Student: How does a binder grip a site that mixes oily patches, small hydroxyl groups and positive charges?

Tutor: It has to cover the hydrophobic surface without leaving polar groups short of partners. Here a nanobody faces such a site on an ArsR/SmtB family transcription factor from Micrococcaceae. All structures and binding effects we discuss are computed, not measured.

Student: The target sequence is: MVSPIRIVQTWPQEVDMALSAFGNPARLEVLCFLHDHGPSYFGNILEGVGSSPSSLARTLKFLEQDLGVITGDVPLGERKGRAPRYSLNEDKVRKAINGLRTRLLD

The starting nanobody, our first reference, is: QVQLQESGGGLVQPGGSLRLSCAASGSLPSDSFMGWYRQPPGKQREWVATIDDEGTAFYADSVKGRFAISRDNAKNTVYLQMNDLKPEDTAVYYCNAADDDGESWGQGTQVTVSS

Co-folded model of the target and the binder:
Amino acid sequence: MVSPIRIVQTWPQEVDMALSAFGNPARLEVLCFLHDHGPSYFGNILEGVGSSPSSLARTLKFLEQDLGVITGDVPLGERKGRAPRYSLNEDKVRKAINGLRTRLLD
Amino acid sequence: QVQLQESGGGLVQPGGSLRLSCAASGSLPSDSFMGWYRQPPGKQREWVATIDDEGTAFYADSVKGRFAISRDNAKNTVYLQMNDLKPEDTAVYYCNAADDDGESWGQGTQVTVSS
């Protein structure tokens, strides 16, 4: 069965960020964990969410490197010997939420 | 379909080192994450380490600082350097490759740490 071709609607940047970050339960779960617990190491997040280690690693990479809605406190090139703590980027999350509010209500 | 084959297991004394290898054959997606799990005698399989497609490594607390995961993308091979081995590291070690569609597993290689 061949799926029909979808015409993808172009969204404002902040709405795209919100869809990518909040529209995926595993991603939202990580964001909520970091809100609730503050800066956390990978192992702490893994114990608090339902993802497998490889799924969590993929989620963290996407949230940090593609969206910037979380940040690690060790530069990317320096992580072979130093594990980062991940933190919520409140400013980026706020911008994504505001993008949704504007598109839907204003 | 990916086929995974581990090697490098064996018997080693406490404090010793081993290097495990896992070669992937078949169609391994370029964005696959690779990793190691282990199953100690009488216990459930537990996660050890994961390495993403760009070489960023993640470790379980029990092995952090003693084990180092690495990969050679040209050879489609992942490695686990195990140093300062302890009796509790005794397990069958399984290689894993994961993408959005699912996971593939190797047959496992035995590591025994004993006097």

Numbering runs sequentially along each chain, and substitutions are always in the binder. Does phenylalanine 58 to valine, in CDR2, reduce affinity?

Tutor: Yes, predicted affinity falls. The ring rests against target Phe42 and Ala57, and valine may be too short to replace it. The mutant has no reliable pose to inspect.

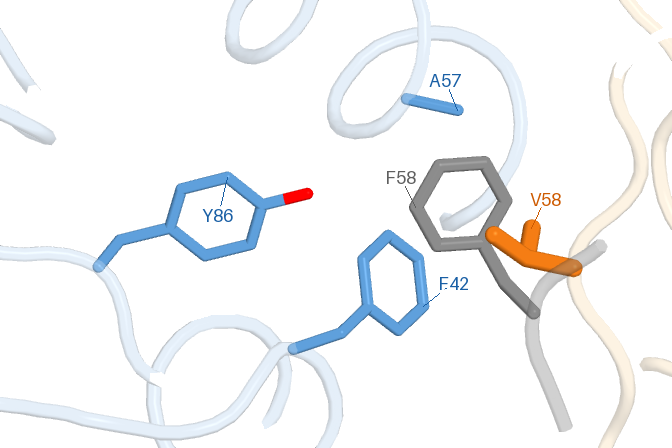
Phenylalanine 58 to valine near target Phe42, Ala57 and Tyr86, with the old side chain gray, the new one orange and target residues blue. In every panel, a dashed line is a polar contact in that particular model; the description keeps to bonds found in a majority of the models.

Student: Is phenylalanine 58 to glycine a gain-of-binding mutant?

Tutor: No, it loses heavily in predicted binding. Its placement is uncertain too, but glycine leaves no side chain to cover that hydrophobic patch.

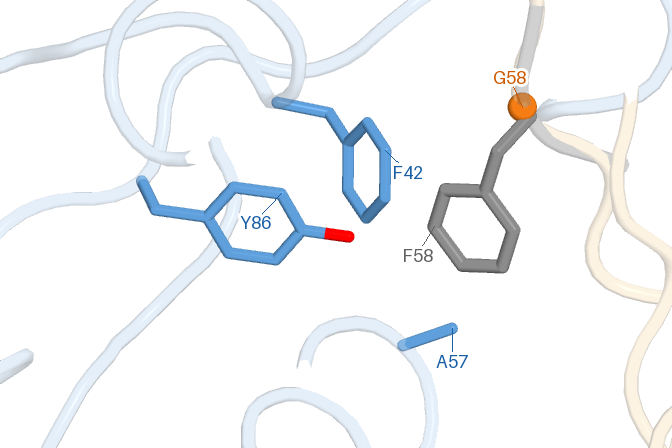
Phenylalanine 58 to glycine, overlaid on the reference pose, near target Phe42, Ala57 and Tyr86.

Student: With serine 32 to alanine and threonine 50 to isoleucine, would binding suffer?

Tutor: No, it is predicted to improve, and this becomes the reference. In CDR1, Ser32 only grazes target Arg58, and alanine makes no lasting contact. In CDR2, Thr50 brushes target Pro53 and Ala57, whereas isoleucine packs against Pro53 and Ser54. That nonpolar contact could help, though this pair cannot separate the two effects.

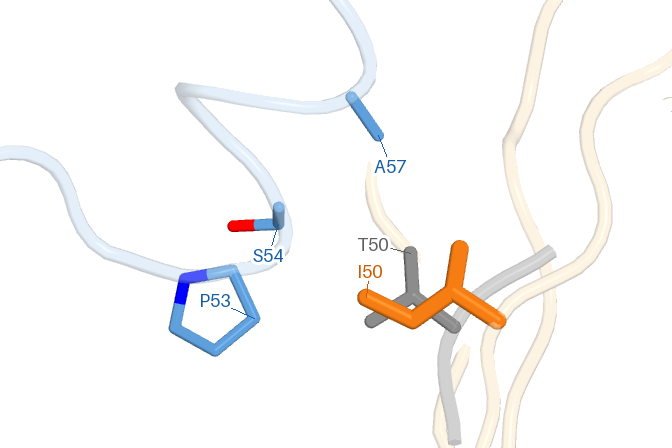
Threonine 50 to isoleucine near target Pro53, Ser54 and Ala57.

Student: What does phenylalanine 58 to aspartate do?

Tutor: It greatly weakens predicted binding, with no dependable pose. A charged carboxylate is presumably a poor replacement for a ring lying against target Phe42, Ala57 and Tyr86.

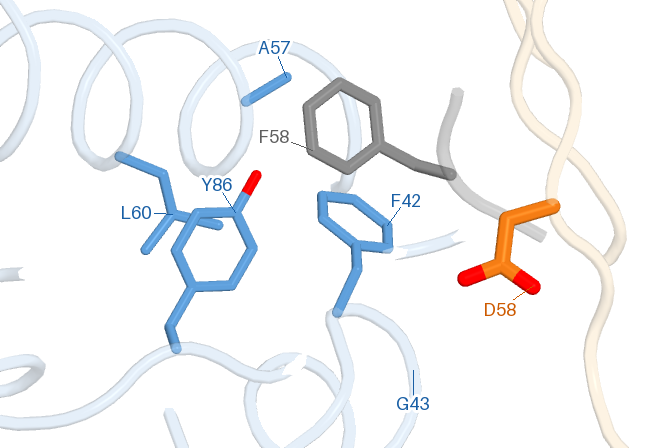
Phenylalanine 58 to aspartate near target Phe42, Ala57 and Tyr86.

Student: Does phenylalanine 33 to proline, in CDR1, lower affinity?

Tutor: No, computed affinity rises sharply, giving a new reference. Proline keeps the contacts with target Ala57 and Arg58 but gives up Lys61. The binder's framework Tyr37 now packs against target Pro53 and hydrogen-bonds to Ser54, including its backbone. Perhaps the compact proline lets the surfaces settle closer.

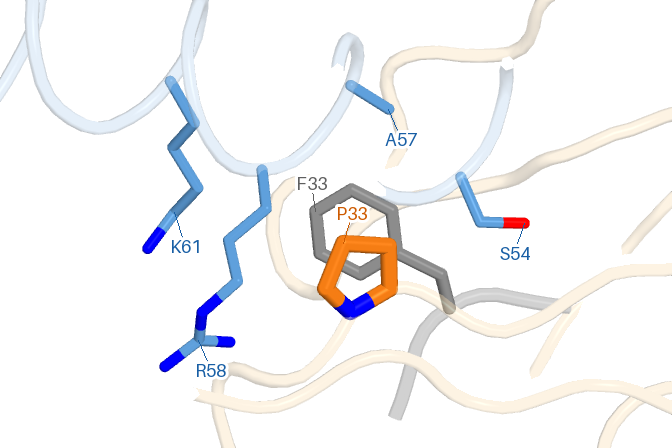
Phenylalanine 33 to proline near target Ser54, Ala57, Arg58 and Lys61.

Student: Do aspartate 31 to tyrosine and proline 33 to tyrosine gain binding?

Tutor: No, the predicted loss is large. Asp31 skims target Arg58 and Lys61, while Tyr31 finds no stable partner. Tyr33 adds contact with target Ser54, but the binder's Tyr37 loses its hydrogen bonds there. That fits crowding by a ring at 33, although either substitution could contribute.

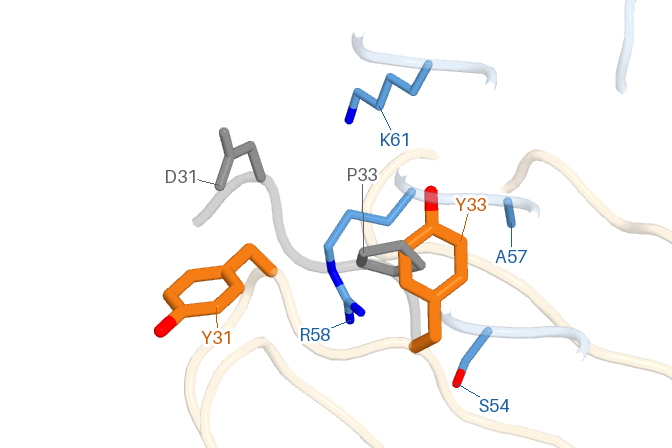
Aspartate 31 to tyrosine and proline 33 to tyrosine near target Ser54, Ala57, Arg58 and Lys61.

Student: Would binding suffer with alanine 57 to glutamate and phenylalanine 58 to tryptophan?

Tutor: Yes, it is expected to. Position 57 trades a backbone hydrogen bond with target Arg79 for packing against Lys80. Tryptophan retains target Phe42 and Ala57 but loses Tyr86. Either loss might matter.

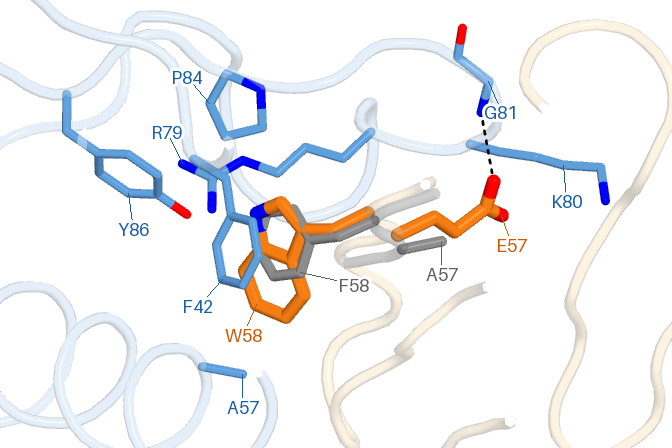
Alanine 57 to glutamate and phenylalanine 58 to tryptophan near target Phe42, Arg79, Lys80 and Tyr86.

Student: How does aspartate 100 to tryptophan, in CDR3, affect binding?

Tutor: It weakens modelled binding. Aspartate forms a salt bridge with target Arg58, which the uncharged indole hardly reaches. Losing that charge pair is a likely cause.

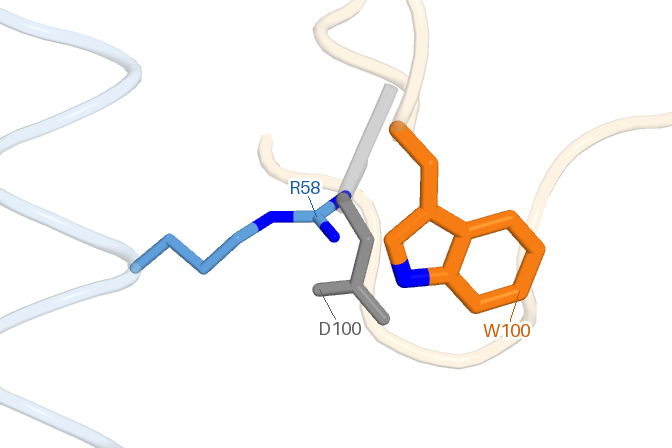
Aspartate 100 to tryptophan near target Arg58.

Student: Do isoleucine 50 to threonine and glutamate 103 to aspartate reduce affinity?

Tutor: Yes, predicted affinity drops steeply. Threonine loosens the packing on target Pro53. Glu103, in CDR3, hydrogen-bonds to target Ser52 and Ser55, whereas aspartate, one carbon shorter, only brushes Ser54. The binder's Tyr37 also loses its hydrogen bonds.

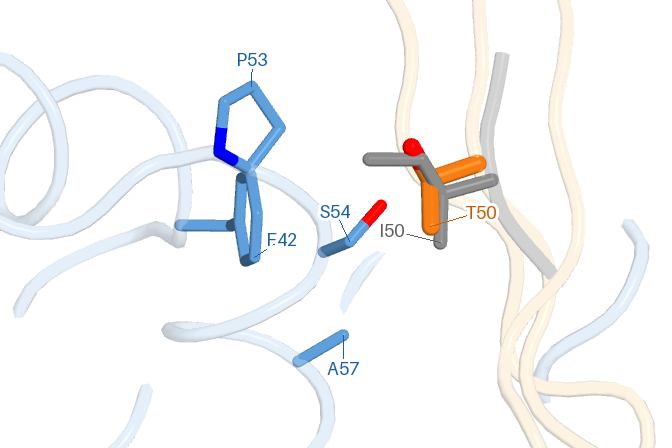
Isoleucine 50 to threonine near target Phe42, Pro53, Ser54 and Ala57.

Student: Should isoleucine 50 to valine count as a gain?

Tutor: No, it loses predicted binding. Besides target Pro53, valine touches Phe42, Ser54 and Ala57, yet the binder's Tyr37 no longer hydrogen-bonds to Ser54. Touching more residues need not mean fitting better.

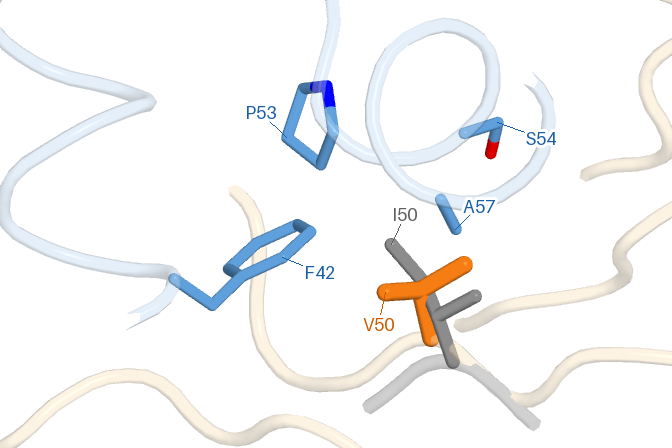
Isoleucine 50 to valine near target Phe42, Pro53, Ser54 and Ala57.

Student: With alanine 32 to tyrosine and asparagine 96 to histidine, would binding suffer?

Tutor: Yes, in the prediction it does. Position 32 still only grazes target Arg58. In CDR3, histidine loses asparagine's hydrogen bond to target Ser54, and the binder's Tyr37 lets go of that serine too. New contacts with target Arg79 and Gly81 apparently fail to compensate.

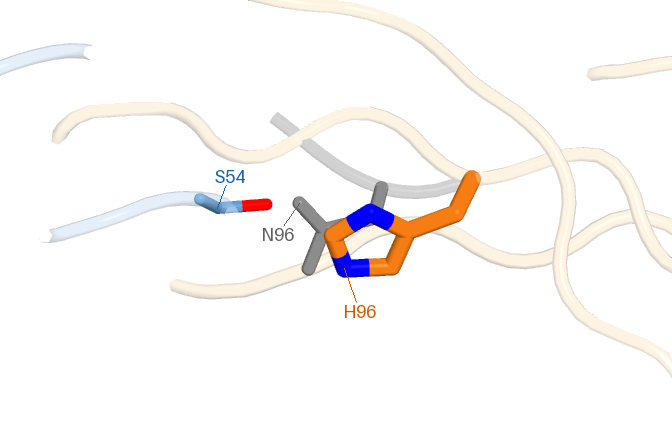
Asparagine 96 to histidine near target Ser54.

Student: What does isoleucine 50 to threonine do alone?

Tutor: It weakens predicted binding. Firm packing on target Pro53 becomes a glancing touch, and the binder's Tyr37 loses its hydrogen bonds. This supports isoleucine's role in the earlier gain. The decline is milder than with Asp103 included, suggesting that shortening Glu103 carries its own cost.

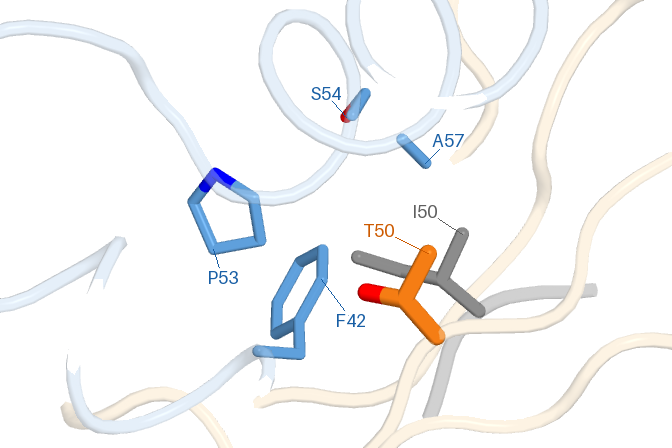
Isoleucine 50 to threonine near target Phe42, Pro53, Ser54 and Ala57.

Student: Do isoleucine 50 to valine and aspartate 100 to tyrosine lower affinity?

Tutor: Yes, computed affinity decreases. Valine keeps contact with target Pro53, but tyrosine forfeits the salt bridge to Arg58, and the binder's Tyr37 again loses its hydrogen bonds. Valine alone is already unfavorable, so tyrosine's share is unclear.

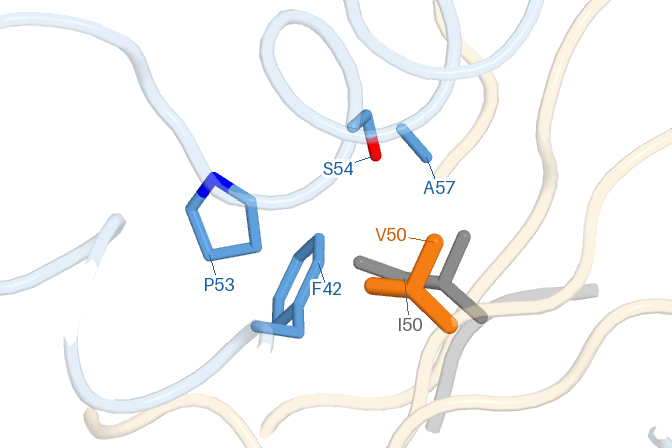
Isoleucine 50 to valine near target Phe42, Pro53, Ser54 and Ala57.

Student: Is asparagine 96 to glycine a gain-of-binding mutant?

Tutor: No, modelled binding declines. Removing the amide removes its hydrogen bond to target Ser54. The binder's Glu103 picks up a bond to that serine, but its Tyr37 loses the one to the serine's backbone.

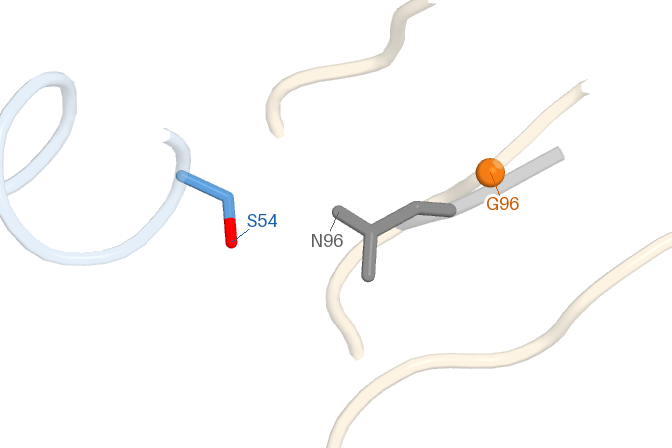
Asparagine 96 to glycine near target Ser54.

Student: Would glutamate 54 to threonine with threonine 56 to tyrosine hurt binding?

Tutor: Yes, severely, according to the prediction. Both versions of position 54 touch the target only lightly, and Tyr56 packs against target Arg79 and Pro84 just as threonine does. The binder's Ala57 loses its backbone hydrogen bond to Arg79, but the contacts do not fully explain so large a drop.

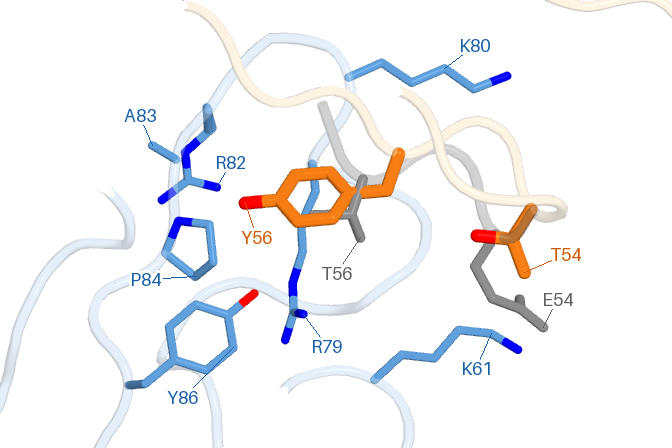
Glutamate 54 to threonine and threonine 56 to tyrosine near target Lys61, Arg79, Lys80 and Pro84.

Student: What does isoleucine 50 to tyrosine do?

Tutor: It greatly weakens predicted binding and leaves no trustworthy pose. The ring may be too bulky for the space isoleucine fills beside target Pro53.

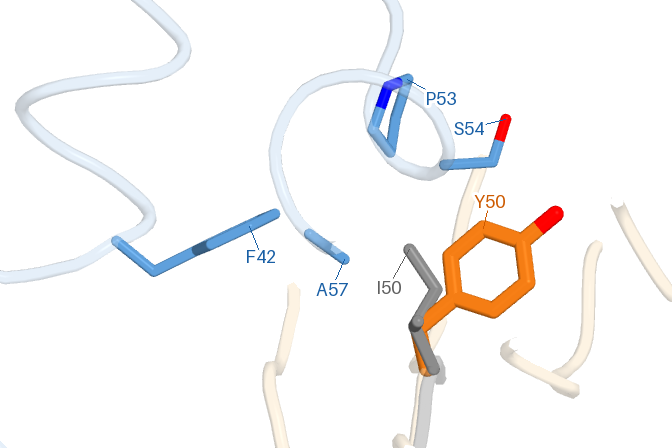
Isoleucine 50 to tyrosine near target Phe42, Pro53, Ser54 and Ala57.

Student: Does aspartate 52 to leucine, in CDR2, reduce affinity?

Tutor: No, predicted affinity increases, and this becomes the reference. Aspartate lies against target Lys61 without a salt bridge. Leucine keeps that contact and adds Ala57, while the binder's Glu54 gains a hydrogen bond to target Gln65. Lysine's long hydrocarbon stem and alanine's methyl plausibly suit a nonpolar neighbor.

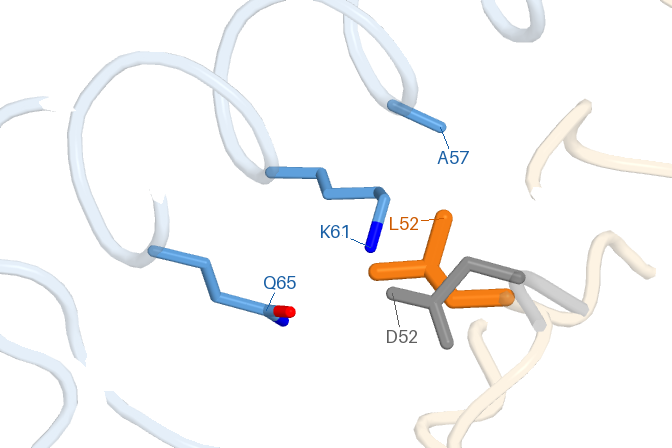
Aspartate 52 to leucine near target Ala57, Lys61 and Gln65.

Student: Does asparagine 96 to leucine gain binding?

Tutor: No, a loss is predicted, so the reference stands. Leucine is similar in size but cannot keep the hydrogen bond to target Ser54, and the binder's Tyr37 loses its bonds there too. Together with glycine, this suggests the amide matters beyond filling space.

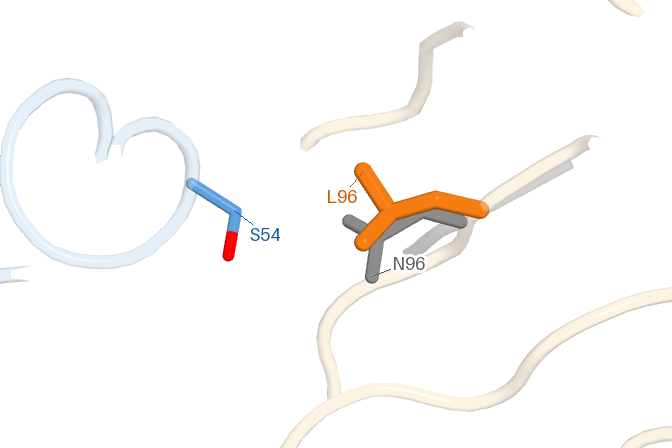
Asparagine 96 to leucine near target Ser54.

Student: Which design comes out best?

Tutor: The one carrying Ala32, Pro33, Ile50 and Leu52, with a confidently modelled interface and far better predicted binding than the start. Its sequence is: QVQLQESGGGLVQPGGSLRLSCAASGSLPSDAPMGWYRQPPGKQREWVAIILDEGTAFYADSVKGRFAISRDNAKNTVYLQMNDLKPEDTAVYYCNAADDDGESWGQGTQVTVSS

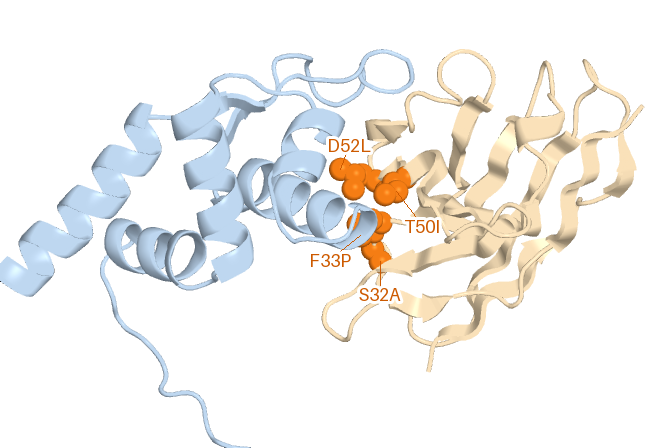
The final complex, with the target pale blue, the binder pale orange and side chains that differ from the start as orange spheres.

Student: So what does this target want?

Tutor: The predictions favor closely fitted nonpolar side chains: binder Phe58 on target Phe42, Ala57 and Tyr86, Ile50 on Pro53, Leu52 on Ala57 and Lys61, and compact Pro33 on Ala57 and Arg58. The binder's Trp47, never varied, covers target Phe42, Leu46 and Pro53.

They also favor polar partners with the right reach: binder Tyr37 and Asn96 for target Ser54, Glu103 for Ser52 and Ser55, and Asp100 for Arg58. The binder's Asp53, also never varied, pairs with target Lys61.

They disfavor small or charged residues at binder position 58, aromatic rings at 33 or 100, and shrinking or enlarging Ile50. Many weaker mutants also disturb the hydrogen bonds from binder Tyr37 to target Ser54, so avoid new contacts that come at their expense.